# Side-chain preferences of a minibinder against the copper chaperone PCu(A)C

The binder covered a surface of PCu(A)C, a copper chaperone from Pseudomonadota, formed by several strands and their neighboring loops. One side offered methionines and histidines, while the other offered an arginine, a stretch rich in proline and alanine, and a segment toward the C terminus. All structures and binding effects described here were computed, and none was measured.

Target sequence: MLRKVLTAALMAMSVNLPTLAADADQIDVLNPHVRAVPPTAAASAAFMVLNNRGDATALIGAQADVAAVTELHTHIHDQGIMRMRPVKRIPIPAHGKVELKPGGYHIMLIKLKKPLNPGNQVHLTLTFQDGSTKQLSIPVKMIHTGMKHHPMGQPMAH

Starting design, a 75-residue minibinder: MSEEEIREEIRKLVRKVAENYGPGNVSPMFNARDLVKKHPEYKGLVKEAYKEVMKEYPILAKYMKAEFEEIVYNV

Folding the sequences together gives this model.
Amino acid sequence: MLRKVLTAALMAMSVNLPTLAADADQIDVLNPHVRAVPPTAAASAAFMVLNNRGDATALIGAQADVAAVTELHTHIHDQGIMRMRPVKRIPIPAHGKVELKPGGYHIMLIKLKKPLNPGNQVHLTLTFQDGSTKQLSIPVKMIHTGMKHHPMGQPMAH
Amino acid sequence: MSEEEIREEIRKLVRKVAENYGPGNVSPMFNARDLVKKHPEYKGLVKEAYKEVMKEYPILAKYMKAEFEEIVYNV
């Protein structure tokens, strides 16, 4: 008599997949604002600091309620001349920052649908490398208004 | 280049700043900054040209003044 011992190994499948944080969830947006422009202006820009608590990513797109078109731009020096140039992405280093500022990386708001007056809010959606998004309500500001301090030793300089 | 030719080139540069601000291109403003950085002796001529040119753009002047001063004169 042949005894067959069938050992059925029941594999308990424990699905403990780590929850991967979306790129957008690891990005802090600091001092976001839009440049106030005259009512006749066709374009403006958004500025901010993107602080990344996670792995390297990039800003790959933006959409704004006040503009028909948005573009990511940078400034380059080309034969001694400063020029704006569109880019497909703005790299954001792991555990690091990128600044979007006048004269550097920035988000262009093109074909403005309405005036951008100081104190208005712009709804801006940022899209990151993994396709995750961050939605913002950001103020329109006059660039560098109201914060002019005279240096020590030049009390009467304008 | 004569002094008058220098003044006219500076006016042209400041006019480019004004004409490109509304379309959202601030590169000419940074070119004006680079001129003042390389040639600090032209700062007064740039200030003069700004006052003269911006008479033609009185609404824009209200929006641009503080930004132009911060970017161009503080080099």
């Amino acid at each position: 008599m042949l005894r067959k011992v069938l050992t059925a190994a029941l594999m308990a499948m424990s699905v403990n997949l780590p929850t991967l944080a979306a790129d957008a969830d690891q990005i802090d947006v600091l001092n976001p604002h839009v440049r106030a422009v005259p009512p006749t202006a066709a374009a403006s820009a958004a500025f901010m600091v993107l602080n990344n608590r996670g792995d390297a990513t990039a800003l790959i797109g933006a959409q704004a309620d006040v503009a028909a078109v948005t573009e990511l731009h940078t400034h380059i020096h080309d034969q001694g001349i400063m020029r704006m140039r569109p880019v497909k992405r703005i790299p954001i280093p792991a555990h690091g920052k990128v600044e979007l500022k006048p004269g550097g990386y920035h988000i262009m708001l093109i074909k403005l649908k309405k005036p951008l007056n100081p104190g208005n809010q712009v709804h801006l959606t940022l899209t990151f490398q993994d396709g995750s998004t961050k939605q913002l309500s950001i103020p329109v500001k006059m660039i560098h208004t109201g914060m002019k301090h005279h240096p020590m030793g030049q009390p009467m300089a304008h | 280049m004569s002094e008058e030719e220098i003044r006219e080139e500076i006016r042209k540069l400041v006019r480019k700043v004004a004409e490109n601000y509304g379309p959202g291109n601030v590169s000419p403003m940074f070119n004006a900054r680079d001129l003042v950085k390389k040639h600090p002796e032209y700062k007064g001529l740039v200030k003069e040209a700004y006052k003269e040119v911006m008479k033609e753009y009185p609404i824009l002047a209200k929006y641009m003044k503080a930004e132009f001063e911060e970017i161009v004169y503080n080099v």

The binder met this surface with helices 1, 2 and 4 and the loop after helix 1. Each round altered the best design so far, called the parent, and was judged against it. All mutations are in the binder.

## The arginine contact and the strand face

The first round examined E67D, and predicted binding worsened sharply. In the parent, Glu67 of helix 4 formed a salt bridge with target Arg35 and lay against target Ile143. The variant could not be placed reliably on the target. Aspartate keeps the charge but is one carbon shorter, which suggests that reach mattered.

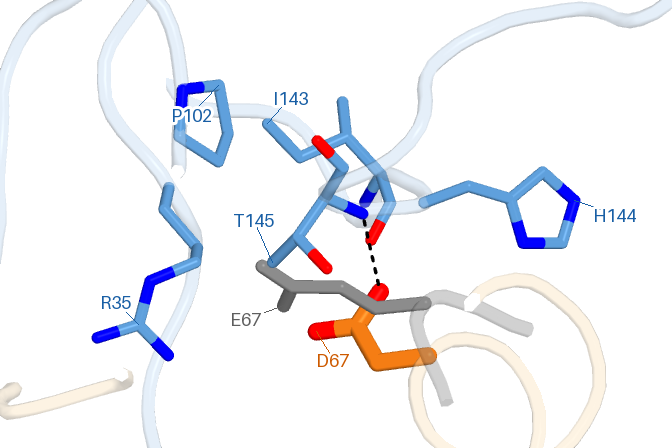
E67D near Arg35 and Ile143, with the old side chain in gray, the new one in orange and target residues in blue. Throughout, dashed lines are the polar contacts of just the one model drawn; the discussion ignores those that don't recur across predictions.

In the modelled complex, the P23I variant bound more favorably than the parent. Both proline and isoleucine at this helix 1 position only grazed target Ala43 and Met108, so the contacts did not explain the gain. Removing the proline ring may have relaxed the local backbone. Ile23 was carried forward.

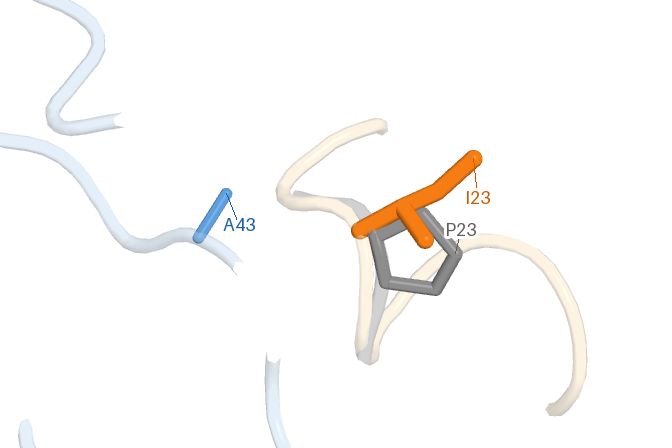
P23I beside target Ala43.

S27T came next, and predicted affinity was lowered. Like serine, threonine in helix 2 hydrogen-bonded to target His75 and contacted Met82 and Arg83, but it lost the bond to the Met84 backbone. Elsewhere, binder Gly22 lost its backbone hydrogen bonds to target Ala42 and Ala43, while binder Val26 gained contact with Arg35. The added methyl group may have shifted the binder's seating.

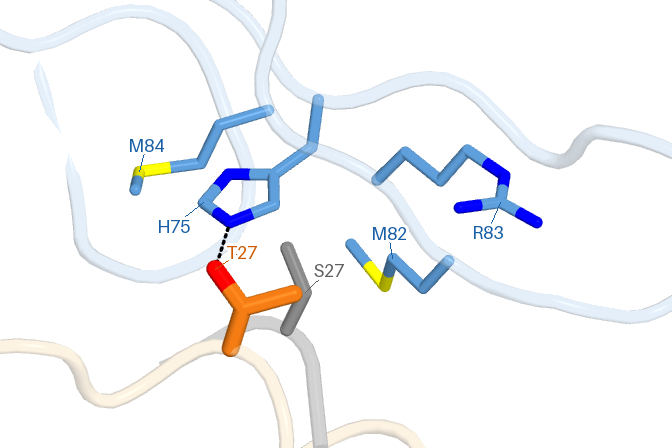
S27T among target His75, Met82, Arg83 and Met84.

## Helix 4 and the loop after helix 1

Together, Y63V and E70P greatly lowered predicted binding and left the complex without a dependable arrangement. Binder Tyr63 had rested against target Ala36, Val37, Pro38 and Met142, whereas Glu70 only brushed Met147. Valine would cover less of that nonpolar patch and proline could disturb helix 4, but their effects were not separated.

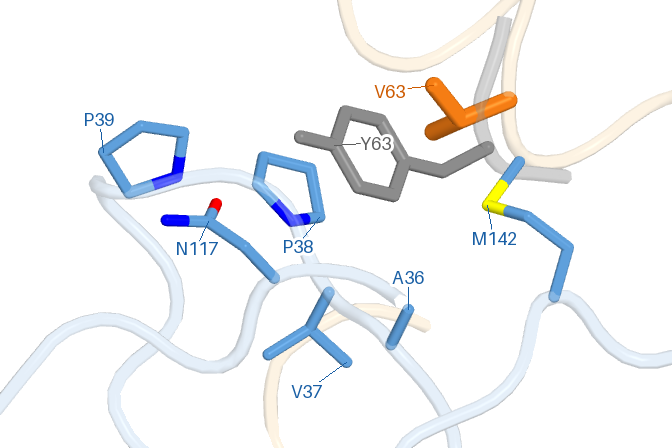
Y63V, overlaid on the parent's pose, near target Ala36, Val37, Pro38 and Met142.

With G24L in place, predicted binding was much weaker than for the parent, and no reliable binding mode emerged. Gly24, in the binder's loop, had made light contact with target Ala43, Met84 and Met108. Leucine may have been too bulky there, or the turn may have needed backbone angles that favor glycine.

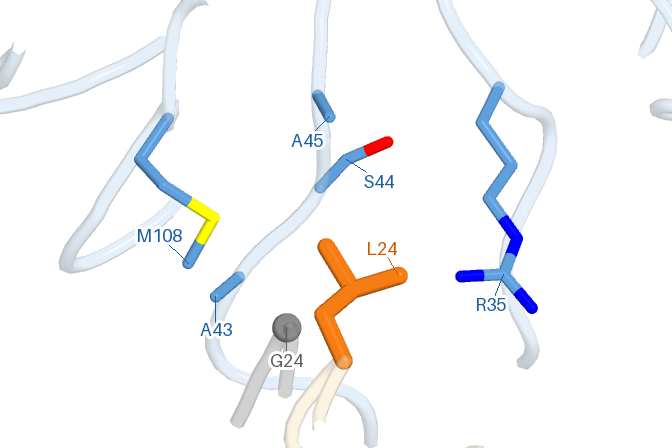
G24L near target Arg35, Ala43 and Met108.

The Y63G mutant looked like a large step backward in predicted binding, and its position on the target was uncertain. Glycine removed the whole ring that had covered target Ala36, Val37, Pro38 and Met142. This single mutation pointed to a need for nonpolar bulk, although glycine can also destabilize a helix.

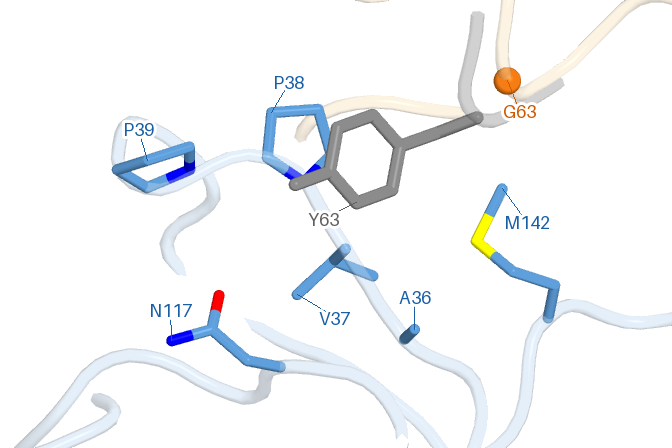
Y63G, overlaid on the parent's pose, facing target Ala36, Val37, Pro38 and Met142.

The following round paired L60K with E70R; predicted binding worsened greatly, with no trustworthy placement. Binder Leu60 had leaned against target Pro38, and Glu70 had skimmed Met147. Lysine brought charge to a nonpolar contact, while arginine reversed the charge at the edge of the interface. Either could have been responsible.

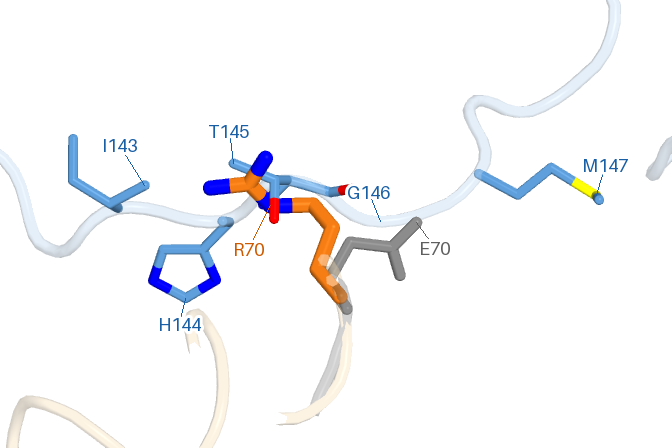
E70R, overlaid on the parent's pose, beside target residues Ile143 to Met147.

## Helix 2 against the methionine-rich strand

In the computed complex, the variant carrying S27A and N31D bound far less favorably than the parent and had no well-defined pose. Binder Ser27 had hydrogen-bonded to target His75 and the Met84 backbone, and Asn31 to the Met82 backbone. Alanine lacks the hydroxyl, and aspartate lacks the amide hydrogen-bond donor. Losing these polar anchors was a plausible cause, though neither mutation was isolated.

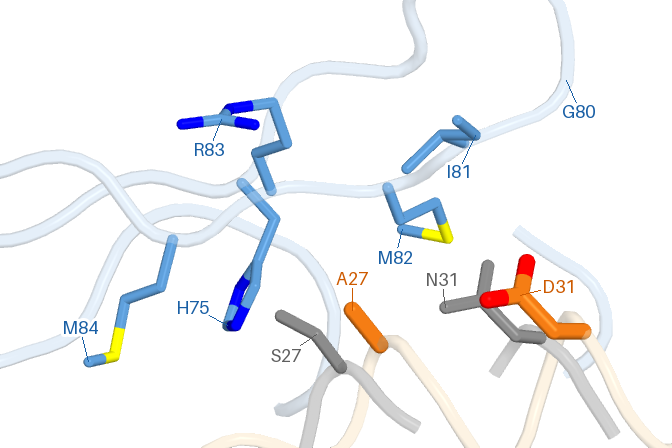
S27A and N31D near target His75, Met82, Arg83 and Met84.

For F30M, predicted affinity fell far below the parent's. Methionine touched the same target residues as phenylalanine had, namely Met82, Pro102 and Gly103, so the contacts alone did not account for the drop. A flat, rigid ring may have fitted this surface more closely than a flexible chain.

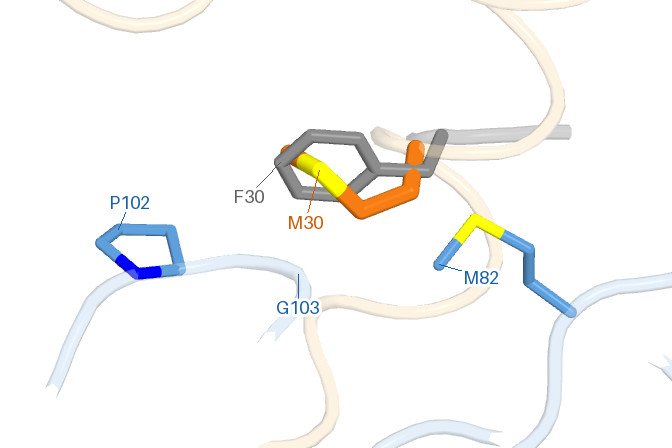
F30M against target Met82, Pro102 and Gly103.

At the same position, F30R lowered predicted binding steeply and yielded no credible docking arrangement. Arginine replaced the ring facing target Met82, Pro102 and Gly103 with a flexible, charged chain that had no acidic partner among them. Like the methionine result, this suggested a preference for an aromatic ring.

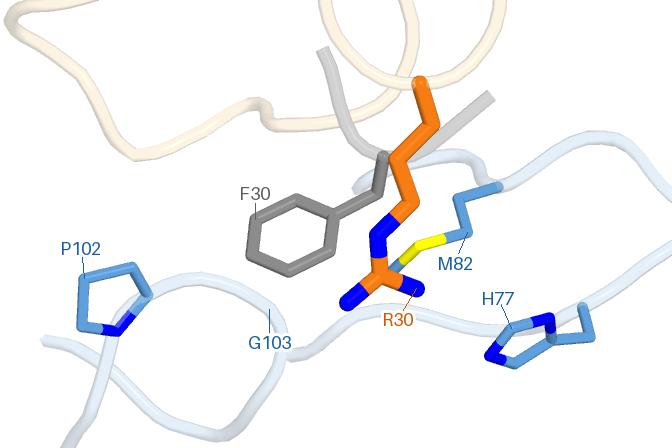
F30R near target His77, Met82, Pro102 and Gly103.

With N31L, predicted binding was far weaker than for the parent, and the binder could not be positioned with confidence. Asn31 had both contacted target Met82 and hydrogen-bonded to its backbone. Leucine is similar in size and could suit a methionine neighbor, but its side chain cannot form that bond, which probably mattered more.

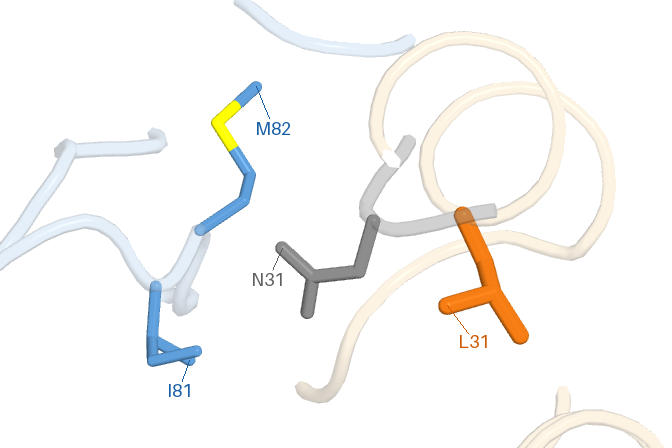
N31L, overlaid on the parent's pose, beside target Ile81 and Met82.

## Helices 1 and 4 and the surrounding contacts

The mutant combining G22A and N31T looked like a step backward in predicted binding. Binder Ala22 kept the backbone hydrogen bond to target Ala42 but lost the one to Ala43. Thr31 still bonded to the target's Met82 backbone but gave up the packing that asparagine had supplied. The decline could not be assigned to either mutation alone.

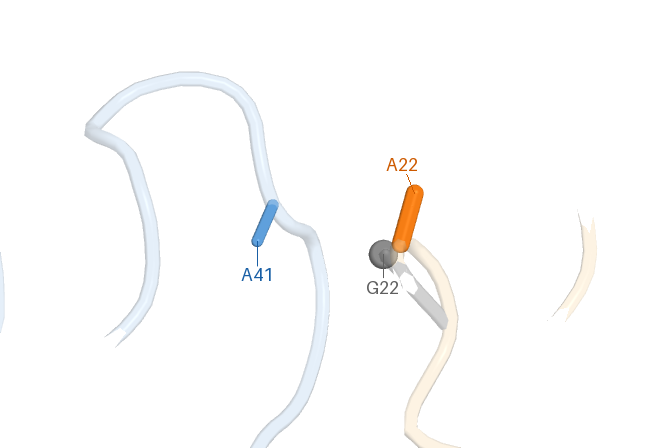
G22A beside target Ala41.

Another round combined G24L with A66I, and predicted binding worsened sharply, leaving the pose unresolved. Binder Gly24 had sat lightly against target Ala43, Met84 and Met108, while Ala66 in helix 4 had no persistent target contact. G24L alone had already caused a large loss, so this showed only that Ile66 did not rescue it.

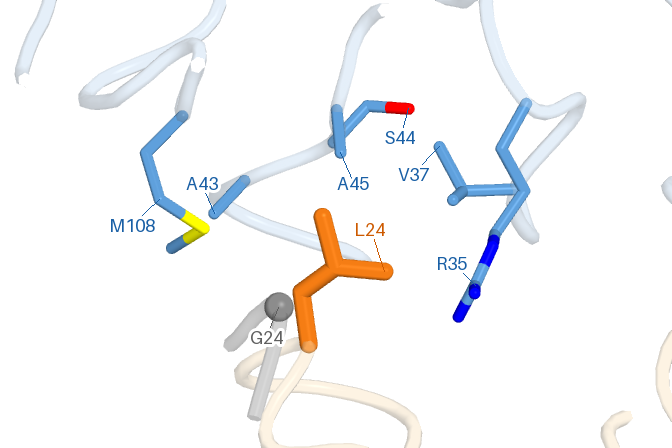
G24L near target Arg35, Val37, Ala43 and Met108.

The K65G variant was predicted to bind about as favorably as the parent. Neither lysine nor glycine at this helix 4 position made lasting contact with the target, consistent with the neutral result. The parent, with Lys65, was retained.

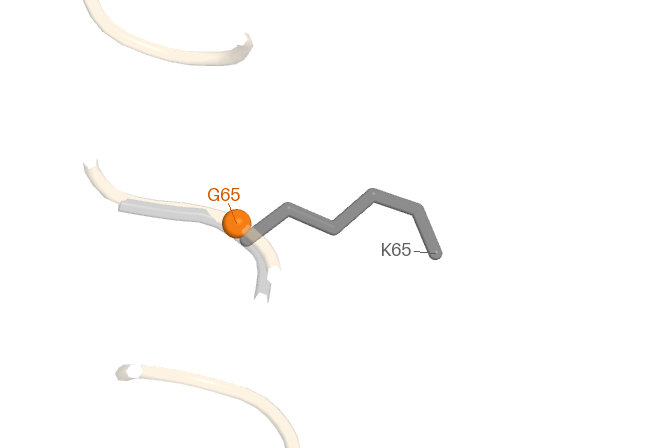
K65G, with no target residue close enough to be drawn.

G22L was then examined, and predicted affinity was raised. Leucine in helix 1 kept the backbone hydrogen bond to target Ala42 and lost the one to Ala43, as alanine had. Unlike alanine, it also nestled against target Pro38 and Ala41. This added nonpolar contact apparently outweighed the lost bond, and Leu22 joined Ile23 in the parent.

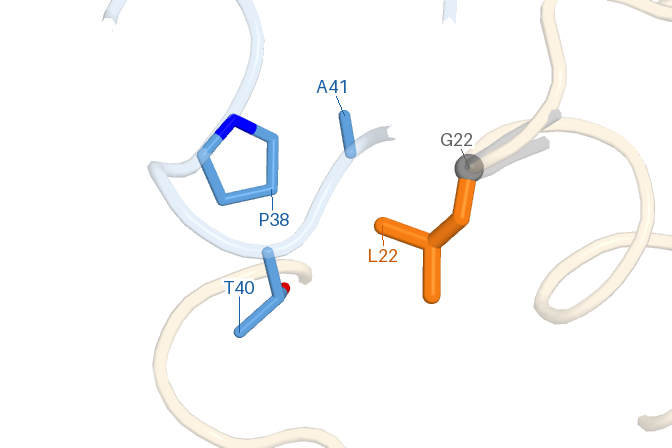
G22L near target Pro38, Thr40 and Ala41.

Introduced together, Y63F and E70D raised predicted binding. Phe63 preserved the contacts with target Ala36, Val37, Pro38 and Met142, while giving up a hydrogen bond that Tyr63 made to target Asn117 in this parent. Glu70 had only grazed target His144, whereas the shorter Asp70 lay against Thr145 and hydrogen-bonded to its side chain and backbone. The new bonds offered a plausible explanation, but neither mutation was tested alone. Both were carried forward.

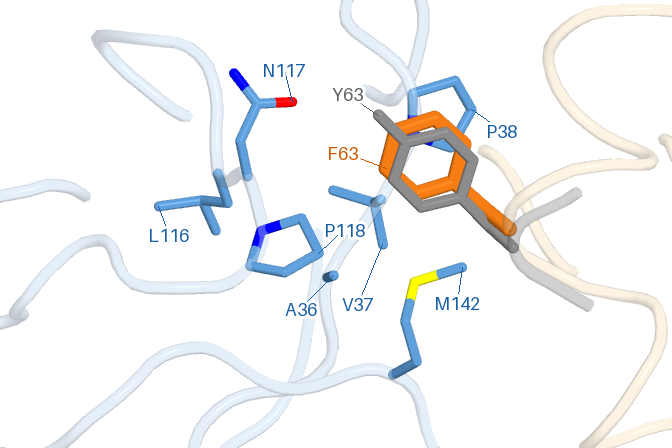
Y63F near target Ala36, Val37, Pro38, Asn117 and Met142.

With S27K and F30K in place, predicted binding was much weaker than for the parent, and no convincing complex was obtained. Binder Ser27 had bonded to target His75 and the Met84 backbone, and Phe30 had covered Met82, Pro102 and Gly103. Two long, positive side chains near target Arg83 probably suited neither site, though their separate effects remained unknown.

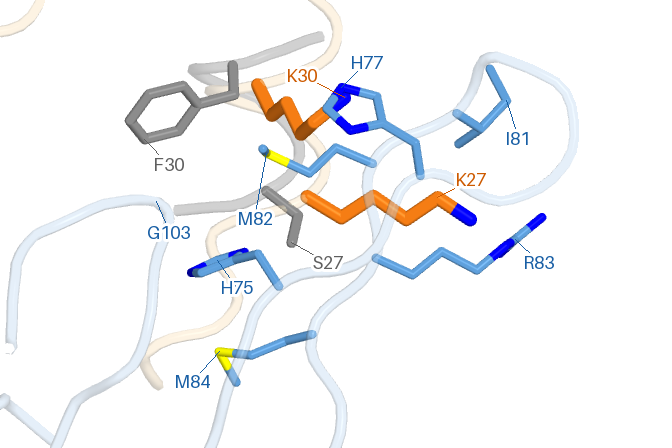
S27K and F30K, overlaid on the parent's pose, near target His75, Met82, Arg83, Met84 and Gly103.

## What the target surface favors

The best design carried G22L, P23I, Y63F and E70D. It was predicted to bind far better than the starting design, and its interface was modelled with confidence.

Final sequence: MSEEEIREEIRKLVRKVAENYLIGNVSPMFNARDLVKKHPEYKGLVKEAYKEVMKEYPILAKFMKAEFEDIVYNV

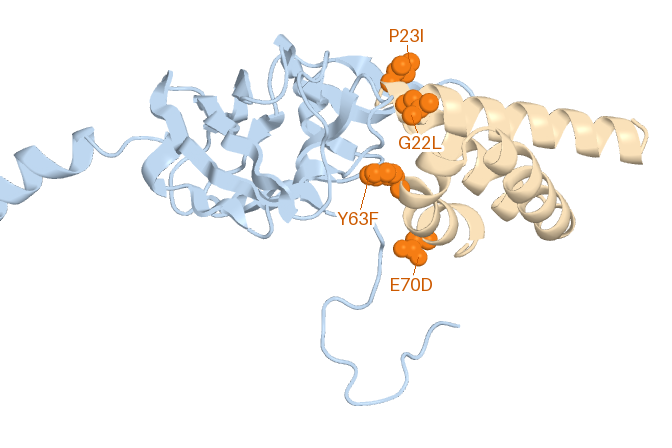
The final complex, with the target in pale blue, the binder in pale orange and side chains that differ from the start as orange spheres.

Along the target's methionine-rich strand, the predictions favored a small hydroxyl at binder position 27 for His75 and the Met84 backbone, an aromatic ring at 30 for Met82, Pro102 and Gly103, and an amide at 31 for the Met82 backbone. Around target Pro38, they favored nonpolar bulk, with leucine at 22 and an aromatic ring at 63, whose hydroxyl appeared dispensable. Binder Leu60 also lay there but was never varied alone.

The predictions further favored glutamate at 67, long enough to reach target Arg35, along with glycine at 24 and isoleucine over proline at 23. Aspartate at 70 supplied hydrogen bonds to target Thr145, although its benefit was seen only alongside Phe63. They argued against branching at 27, leucine at 24 or 31, flexible or charged replacements for the ring at 30, removal of the ring at 63, and a shorter acid at 67.